Target, a DUF4369 domain-containing protein from unclassified Chryseobacterium: MKKILLSSMLIVSCLAFGQKIKLKDDKVYVDDKECLSYKSKVSVRNSFFTLDGKPVFYIDVIIVDSKLGVDGSYEKVSFADSEEISTTRNEYSRKAIILQLIEMGVIENCKFNPDRIKDYVKRYNQNFEKSIVRHSY
Starting binder, a minibinder of 88 residues: SRPVRAARRVLRRLGRLIRYFARRGFDVREVRRARRLARIALRAGRLIRSLNYARGVTFVLHRGAPPDVQAILEELARELDQIESDSD

Co-folded model of the target and the binder:
Amino acid sequence: MKKILLSSMLIVSCLAFGQKIKLKDDKVYVDDKECLSYKSKVSVRNSFFTLDGKPVFYIDVIIVDSKLGVDGSYEKVSFADSEEISTTRNEYSRKAIILQLIEMGVIENCKFNPDRIKDYVKRYNQNFEKSIVRHSY
Amino acid sequence: SRPVRAARRVLRRLGRLIRYFARRGFDVREVRRARRLARIALRAGRLIRSLNYARGVTFVLHRGAPPDVQAILEELARELDQIESDSD
Repeated sequence: MKKILLSSMLIVSCLAFGQKIKLKDDKVYVDDKECLSYKSKVSVRNSFFTLDGKPVFYIDVIIVDSKLGVDGSYEKVSFADSEEISTTRNEYSRKAIILQLIEMGVIENCKFNPDRIKDYVKRYNQNFEKSIVRHSY
Repeated sequence: SRPVRAARRVLRRLGRLIRYFARRGFDVREVRRARRLARIALRAGRLIRSLNYARGVTFVLHRGAPPDVQAILEELARELDQIESDSD
């Protein structure tokens, strides 16, 4: 079982890591294939679209006042067709987030599958926004 | 490393822009703090975290900038994206 688990983890890692993601000229490329388009507003809000212009997801860098040592920044992934959100520490690149979406089947063969959004959020959400503001005392 | 040096250069340029705004009477306390956090993260080897704080600085300054300074900040934002794209 441990050998099988290690092989499965390596296969999953290779699949997610082995795919080449490039963001260039307002396009997202997966293994050199044009997959999505995107817009970036001063790199803080990144909006992602199907190639025919349908919005699908957003990556936002959120700046929080950290006067008292609270983490002053986090990342938010949100979706056009869902109220699900994922908030995490600001440690993930846009490539890493896109690879996570591919790994979880939210993006599959350059098509967006909203049925997989909840599984993505369940795996990757850190509820980081709540940890910053949960001190409603 | 090459991405760390590039990030440090962007943070130096943002520092100069913050001083420009301060001399014009803008309240720069928030952006100065964000830049300091970006430098701390960079020294700790947390490149993406550093870039995200730097993005926050560019965003806040951009909202208050005249068009020629906005163009500089947009170039810096593109440099931050390039540094991220060049890193793994």

The patch of target in play is mixed. Strands and loops offer greasy side chains (V42, V44, V61, I63), one loop carries acids (D65, D71), and the stretch from R89 to K95 packs basic residues around a single acid, E91. The starting binder lays its helix 3 across the middle of this, with R49, N52 and Y53 facing the target's D71, E75 and N90. Helix 2 brings R33 to D65, and helix 4 brings D81 and E84 to R94.

Everything here, structures and binding outcomes alike, is a computational estimate drawn from predicted interfaces; nothing has been measured, and whether any of these designs really binds is unknown. Each variant is compared with the parent, meaning the best design so far.

## R46K + F59Y

R46 sits in the loop before helix 3, where it forms a salt bridge with the target's E91 but also lies near R89, a like charge. F59, on helix 3, packs against V44. The first replacement keeps the positive charge; the second adds a hydroxyl to the ring.

Probably, R46K + F59Y leaves the binder holding the target just as tightly, so the parent stays. In the model K46 has no lasting contact with the target, while Y59 still packs on V44. N52 also loses its hydrogen bond to the backbone of N90. A likely reading is that the salt bridge from position 46 counts for little, though two changes made together can mask each other.

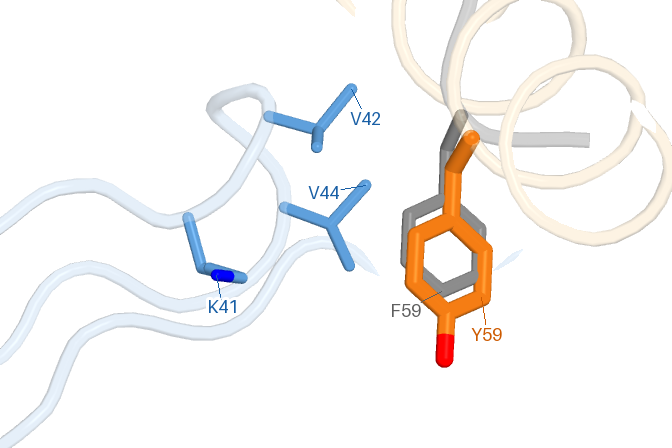
Close-up of F59Y beside the target's K41, V42 and V44, with the old side chain gray, the new one orange and the target's residues blue. Each close-up shows one of several predicted models, with close polar atoms joined by dashes; only those that persist from model to model count as bonds in the text.

## R49Y + G56M

R49 is in helix 3 and does a lot: salt bridges to the target's D71 and E91, a hydrogen bond to N90, and packing on N90 and E91, all despite R89 nearby. G56, further along the helix, only grazes I63. One replacement trades charge for an aromatic ring, the other puts a long side chain where there was none.

Relative to the parent, predicted binding for R49Y + G56M deteriorates badly, and the parent is kept. The modelled complex no longer settles into a reliable arrangement, so new contacts can't be read from it. Losing the positive charge between two acids is a plausible cause, but the added bulk at 56 could be one too, and this pair can't separate them.

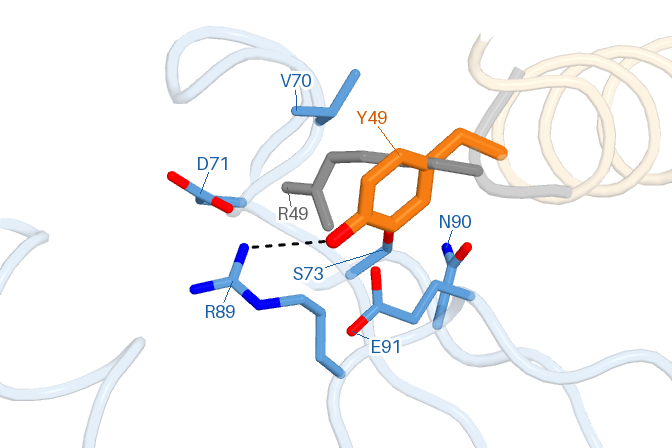
Close-up of R49Y with the target's V70, D71, S73, R89, N90 and E91.

## R2P

R2 is near the start of helix 1 and has no lasting contact with the target. The replacement swaps a charged side chain for proline.

When R2P is evaluated, it is predicted neither to help nor to hurt binding, and the parent carries on unchanged. P2 doesn't touch the target either, and the other contacts hold. The simplest inference is that this position is too far from the interface to matter much.

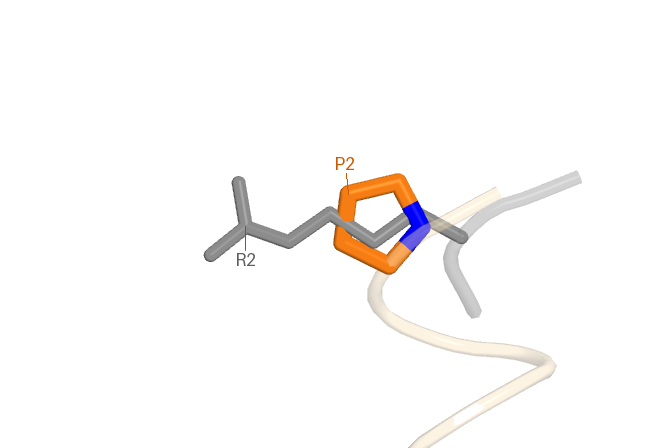
Close-up of R2P, where no target residue is close enough to be drawn.

## T58D + E84W

T58, on helix 3, just brushes the target's V42. E84, on helix 4, is busier: it packs on S93, forms a salt bridge with R94 and hydrogen-bonds to R94's backbone. The variant puts an acid at 58 and replaces the acid at 84 with a large aromatic.

Bearing T58D + E84W, the binder is predicted to bind the target far less strongly, so the parent stays. No dependable pose comes out of the model, and the new contacts are therefore unknown. Tryptophan can't replace glutamate's charge pairing with R94, which probably hurts, but a charge placed near greasy V42 may share the blame.

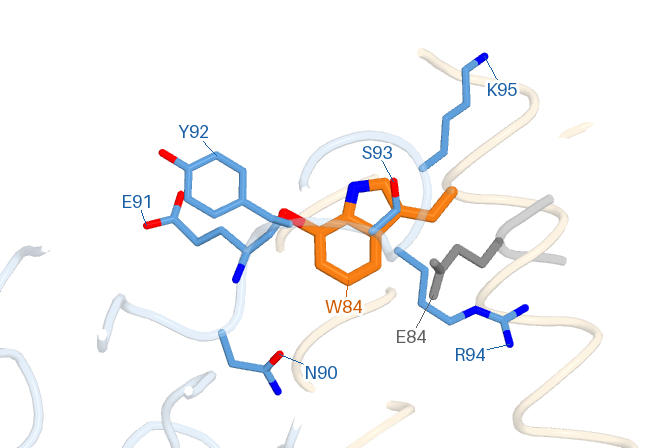
Close-up of E84W with the target's N90, E91, Y92, S93, R94 and K95.

## L37R + R55K

L37, on helix 2, barely reaches the target's S66. R55, on helix 3, packs on S43 while sitting close to R94, another positive charge. The variant adds an arginine at 37 and swaps one basic residue for another at 55.

L37R + R55K likely makes a tighter binder than the parent, and both replacements are carried forward. R37 now packs on G72, in the target's acid-bearing loop. K55 keeps its uncomfortable closeness to R94 but no longer packs on S43, and N52 loses its hydrogen bond to the backbone of N90. The longer reach of R37 is the likelier source of the gain, though this pair alone doesn't prove it.

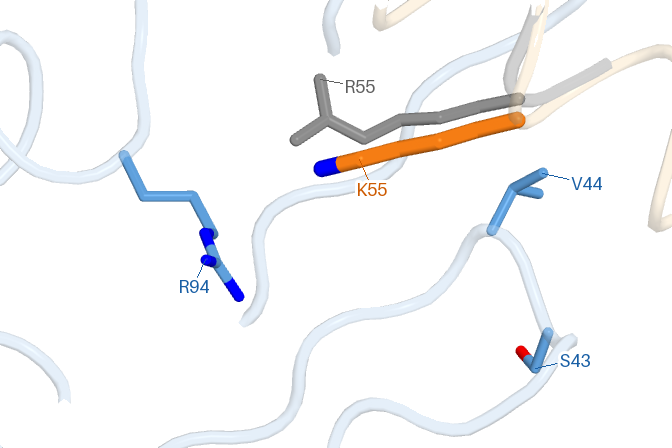
Close-up of R55K with the target's S43, V44 and R94.

## Y53R + E84N

Y53 is in the middle of helix 3, where it packs on the target's G72 and S73 and hydrogen-bonds to the backbone of G72. E84 still holds R94 by salt bridge and backbone hydrogen bond, and packs on S93 and R94. Here the aromatic becomes a positive charge and the acid becomes its neutral, shorter relative.

Probably, Y53R + E84N leaves the binder gripping the target much less tightly; the parent is kept. The model again gives no trustworthy pose. Asparagine carries no charge to pair with R94, and arginine lacks tyrosine's aromatic ring, so either change could be responsible.

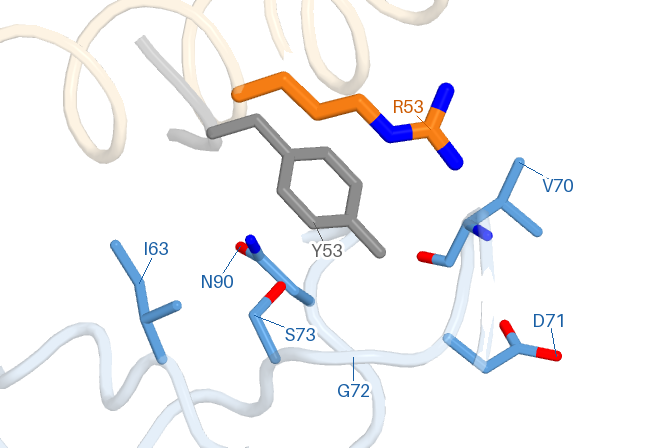
Close-up of Y53R with the target's I63, V70, D71, G72, S73 and N90.

## F59A

This returns to F59 on helix 3, the phenylalanine packed on the target's V44. The replacement cuts the ring away and leaves a single methyl group.

Relative to the parent, predicted binding for F59A improves, and A59 is carried forward. The small side chain still packs on V44. Elsewhere, E30 on helix 2 now packs on D65, and N52 regains its hydrogen bond to the backbone of N90. A fair inference is that the large ring isn't needed here and that a smaller residue lets the rest of the interface settle better.

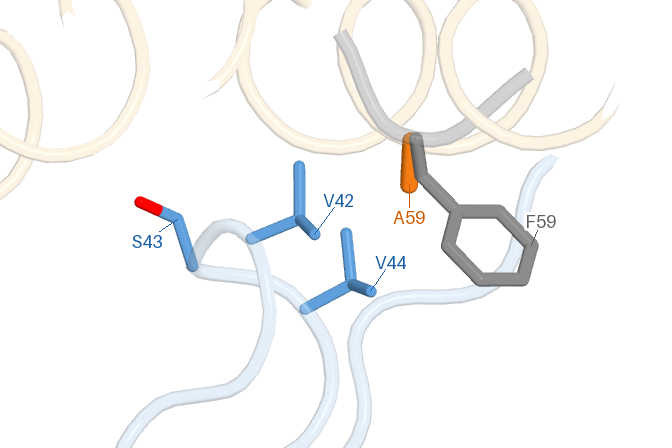
Close-up of F59A with the target's V42, S43 and V44.

## H62W + E84T

H62, near the end of helix 3, packs on the target's V42. E84 on helix 4 has the same partners as before, S93 and R94. The variant enlarges the first side chain and replaces the second with a small, neutral one.

When H62W + E84T is evaluated, it is predicted to hurt binding severely, so the parent stays. W62 does pack on both K41 and V42, but T84 only skims S93 and its links to R94 are gone. D81 also loses its hydrogen bond to S40 and its packing on R94. Extra aromatic surface evidently doesn't compensate; the lost charge pairing at 84 is the probable main cost, though the bulk at 62 isn't cleared.

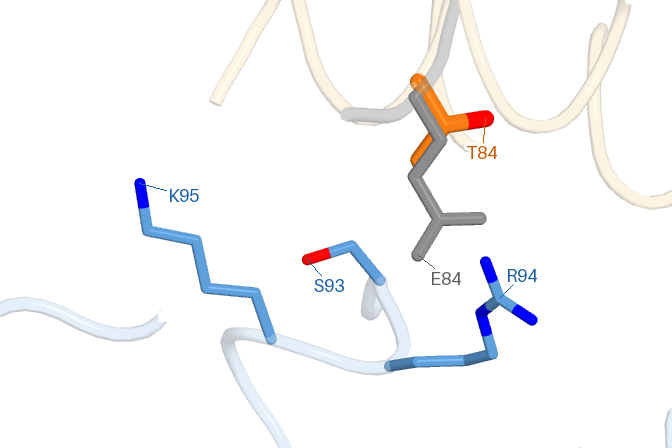
Close-up of E84T with the target's S93, R94 and K95.

## D81N

D81 is on helix 4, hydrogen-bonded to the target's S40 and S43, and both packed on and salt-bridged to R94. Asparagine has nearly the same shape but no charge.

Bearing D81N, the binder is predicted to bind the target far more strongly, and N81 is carried forward. N81 keeps the hydrogen bond to S40 and packs on S43 and R94. R37 gains a hydrogen bond to the backbone of G69, and Y53 now packs on D71. A neutral polar group may suit the two serines better, with E84 still there to pair with R94. Even so, a gain this large despite a lost salt bridge isn't fully explained by the contacts.

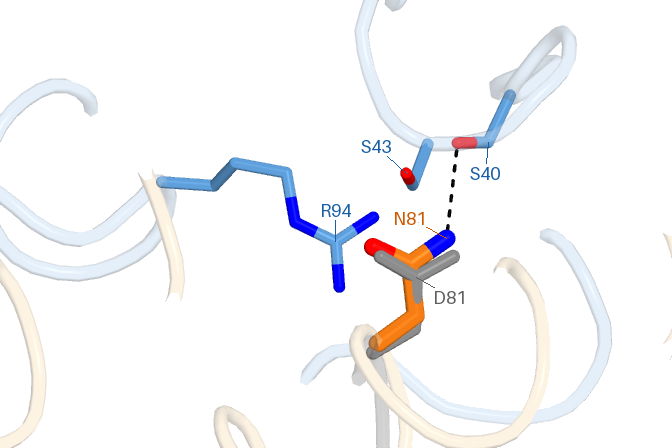
Close-up of D81N with the target's S40, S43 and R94.

## R49Y

Here the tyrosine at 49 is tried by itself. In the parent, R49 has salt bridges to the target's D71 and E91, a hydrogen bond to N90 and packing on E91.

R49Y likely makes a much looser binder than the parent, which is kept. Y49 packs on N90 and E91, so it does touch the target, but both salt bridges vanish. R33 shifts its own salt bridge from D65 to D71, and R37 loses its hydrogen bond to G69. With no second replacement to confuse matters, the inference is firmer: an uncharged ring can't stand in for a positive charge beside these acids.

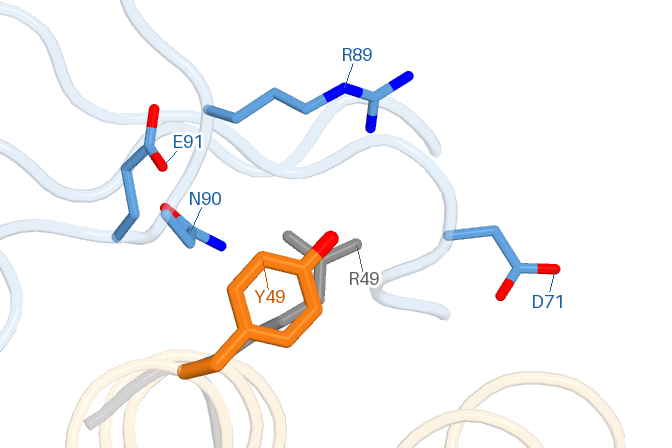
Close-up of R49Y, tested alone, with the target's D71, R89, N90 and E91.

## R37L

R37 on helix 2 now hydrogen-bonds to the backbone of the target's G69 and D71 and packs on D71. This replacement puts the original leucine back, in the improved background.

Probably, R37L leaves the binder holding the target less tightly, and the parent stays. L37 hardly meets D71. R33 loses its salt bridge with D65, and N52 its hydrogen bond to E75. Leucine can neither hydrogen-bond to the loop nor offer a positive charge near D71, which plausibly accounts for the drop.

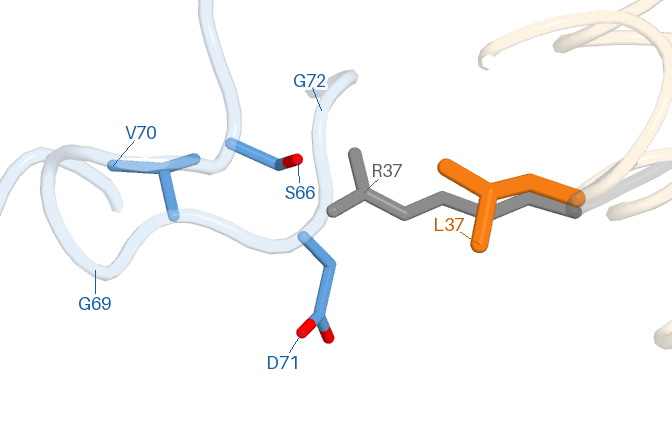
Close-up of R37L with the target's S66, G69, V70, D71 and G72.

## I48V + K55R

I48 opens helix 3 and packs on the target's E91, Y92 and S93. K55 packs on S43, close to R94. The variant trims one carbon from the first and restores arginine at the second.

Relative to the parent, predicted binding for I48V + K55R deteriorates sharply; the parent is kept. Yet V48 and R55 keep essentially the same neighbours as the residues they replace. The visible losses lie elsewhere: R37's hydrogen bond to G69, N52's to the backbone of Y92, and E30's packing on I63. The contacts don't explain so large a drop, nor show which replacement causes it.

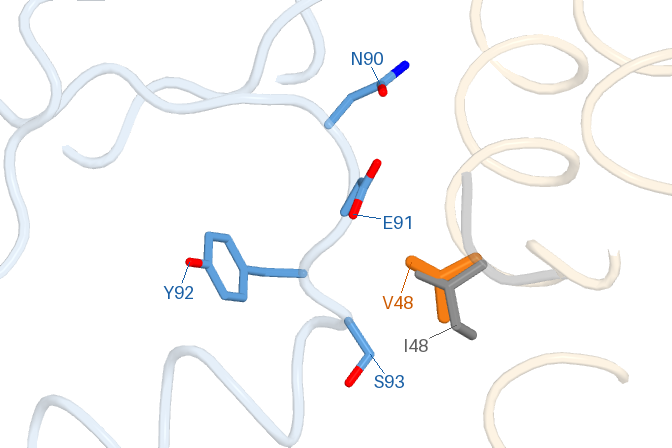
Close-up of I48V with the target's N90, E91, Y92 and S93.

## E30N

E30, on helix 2, packs on the target's I63 and D65. Asparagine is shorter and neutral.

When E30N is evaluated, it is predicted to hurt binding, so the parent stays. N30 still packs on D65 but no longer on I63, and N52 loses its hydrogen bond to E75. The shorter side chain probably covers less of the target. Removing a negative charge near D65 might have been expected to help, but any such benefit doesn't show.

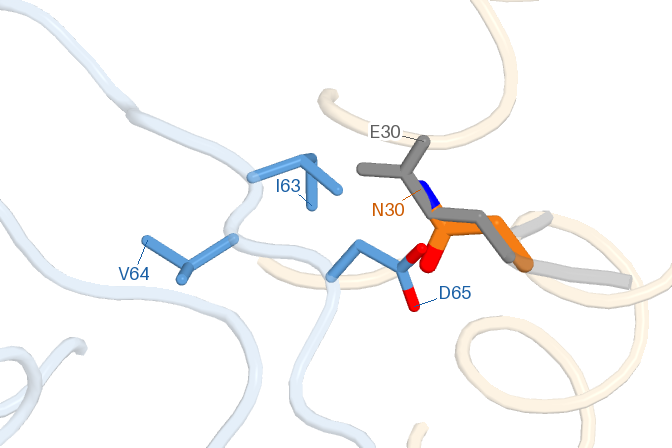
Close-up of E30N with the target's I63, V64 and D65.

## V60L

V60 is on helix 3 but has no lasting contact with the target. Leucine is slightly larger and equally greasy.

Bearing V60L, the binder is predicted to bind with unchanged strength, and the parent carries on. L60 comes just within reach of I63. Y53 gains packing on I63 but gives up N90, while E30 leaves I63 and N52 loses its hydrogen bond to E75. These small trades seem to cancel out.

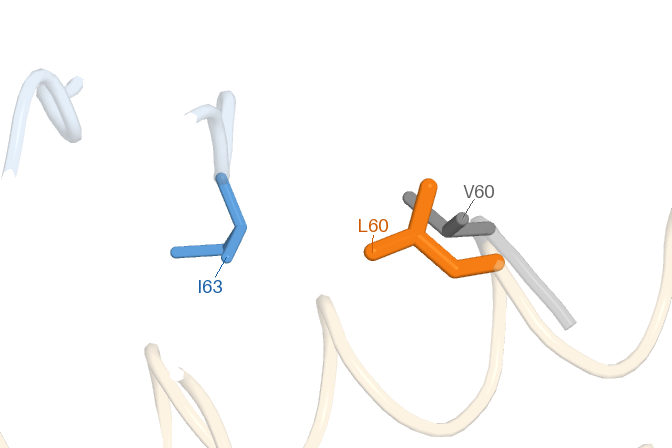
Close-up of V60L with the target's I63.

## A59Y

A59 packs on the target's V44. This replacement puts a large aromatic back at the position, now with a hydroxyl.

A59Y likely makes a looser binder than the parent, which is kept. Y59 also packs on V44, so the direct contact survives. What goes is R37's hydrogen bond to G69 and its packing on D71, plus N52's hydrogen bond to E75. As with F59A, the inference is that bulk here costs more than it brings.

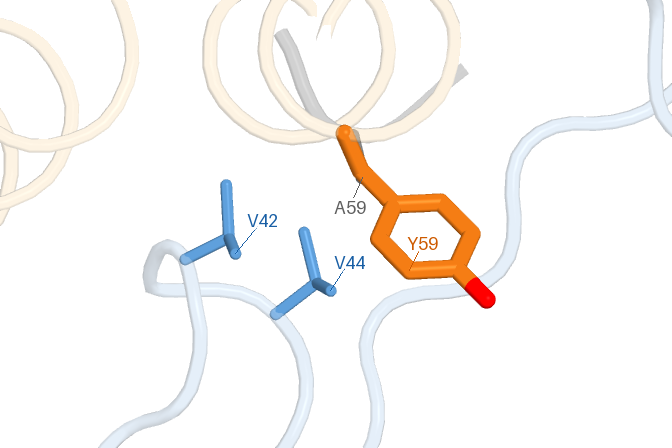
Close-up of A59Y with the target's V42 and V44.

## R49Y + K55Y

R49 still bridges the target's D71 and E91 and hydrogen-bonds to N90; K55 packs on S43 near R94. Both basic residues become tyrosine.

Probably, R49Y + K55Y leaves the binder holding the target far less tightly, and the parent stays. The binder shifts on the target. Y49 packs on V70 and E91 and hydrogen-bonds to E91, and Y55 packs on S43, but the salt bridges from 49 are gone, as is R33's with D65. Lost charge at 49 is enough to expect a drop, since R49Y alone is also predicted to be far worse; what Y55 adds is unclear.

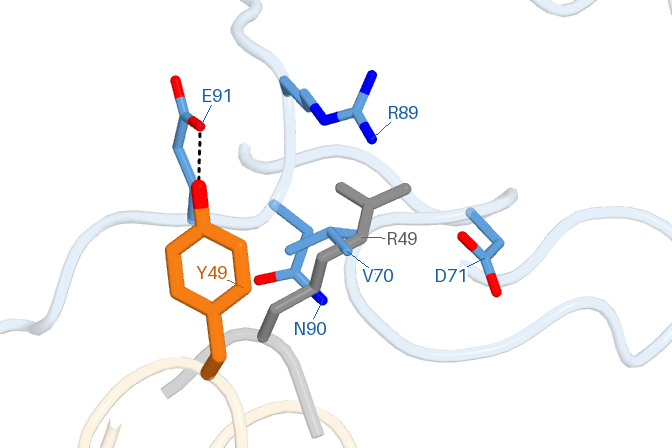
Close-up of R49Y, made together with K55Y, with the target's V70, D71, R89, N90 and E91.

## Where it ends up

The best design overall carries L37R, R55K, F59A and D81N, and is predicted to bind far more strongly than the starting binder.

Final binder: SRPVRAARRVLRRLGRLIRYFARRGFDVREVRRARRRARIALRAGRLIRSLNYAKGVTAVLHRGAPPDVQAILEELARELNQIESDSD

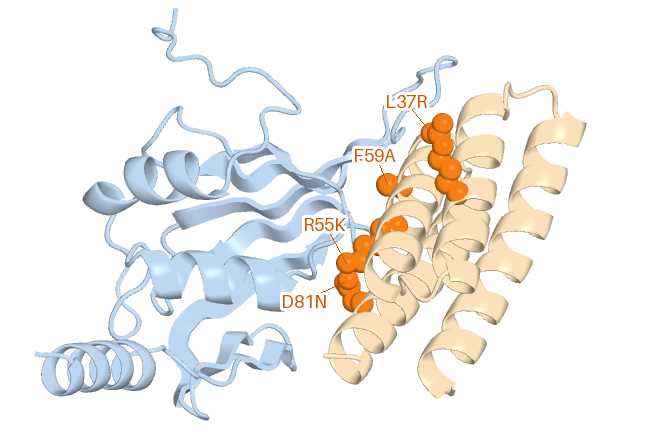
The whole final complex, with the target pale blue, the binder pale orange and the side chains that differ from the start shown as orange spheres.

## What this target wants from a binder

The predictions favor matching charge to charge at the two ends of the site. Against the acids D71 and E91, position 49 wants arginine: tyrosine does far worse alone and in both pairs. Position 37 also favors arginine, which can reach the D71 loop; going back to leucine costs binding. Against R94, position 84 appears to want glutamate. Tryptophan, asparagine and threonine all accompany large drops, though each arrives with a second change.

Between those ends, fit seems to matter more than bulk. Position 59 favors alanine against V44 over phenylalanine or tyrosine. Position 81 favors neutral, polar asparagine near S40 and S43, so not every possible salt bridge is worth having. Position 30 favors glutamate over the shorter asparagine.

Some positions remain less certain. Y53, I48 and H62 all touch the target and are best left alone for now, but their replacements were only tried in pairs. Lysine at 55 belongs to the best design without having been isolated. R33 and N52 make polar contacts but were never replaced. Positions 2 and 60 look tolerant.

What to avoid, then, is trading a well-paired charge for an aromatic ring, or adding bulk where a small side chain already fits.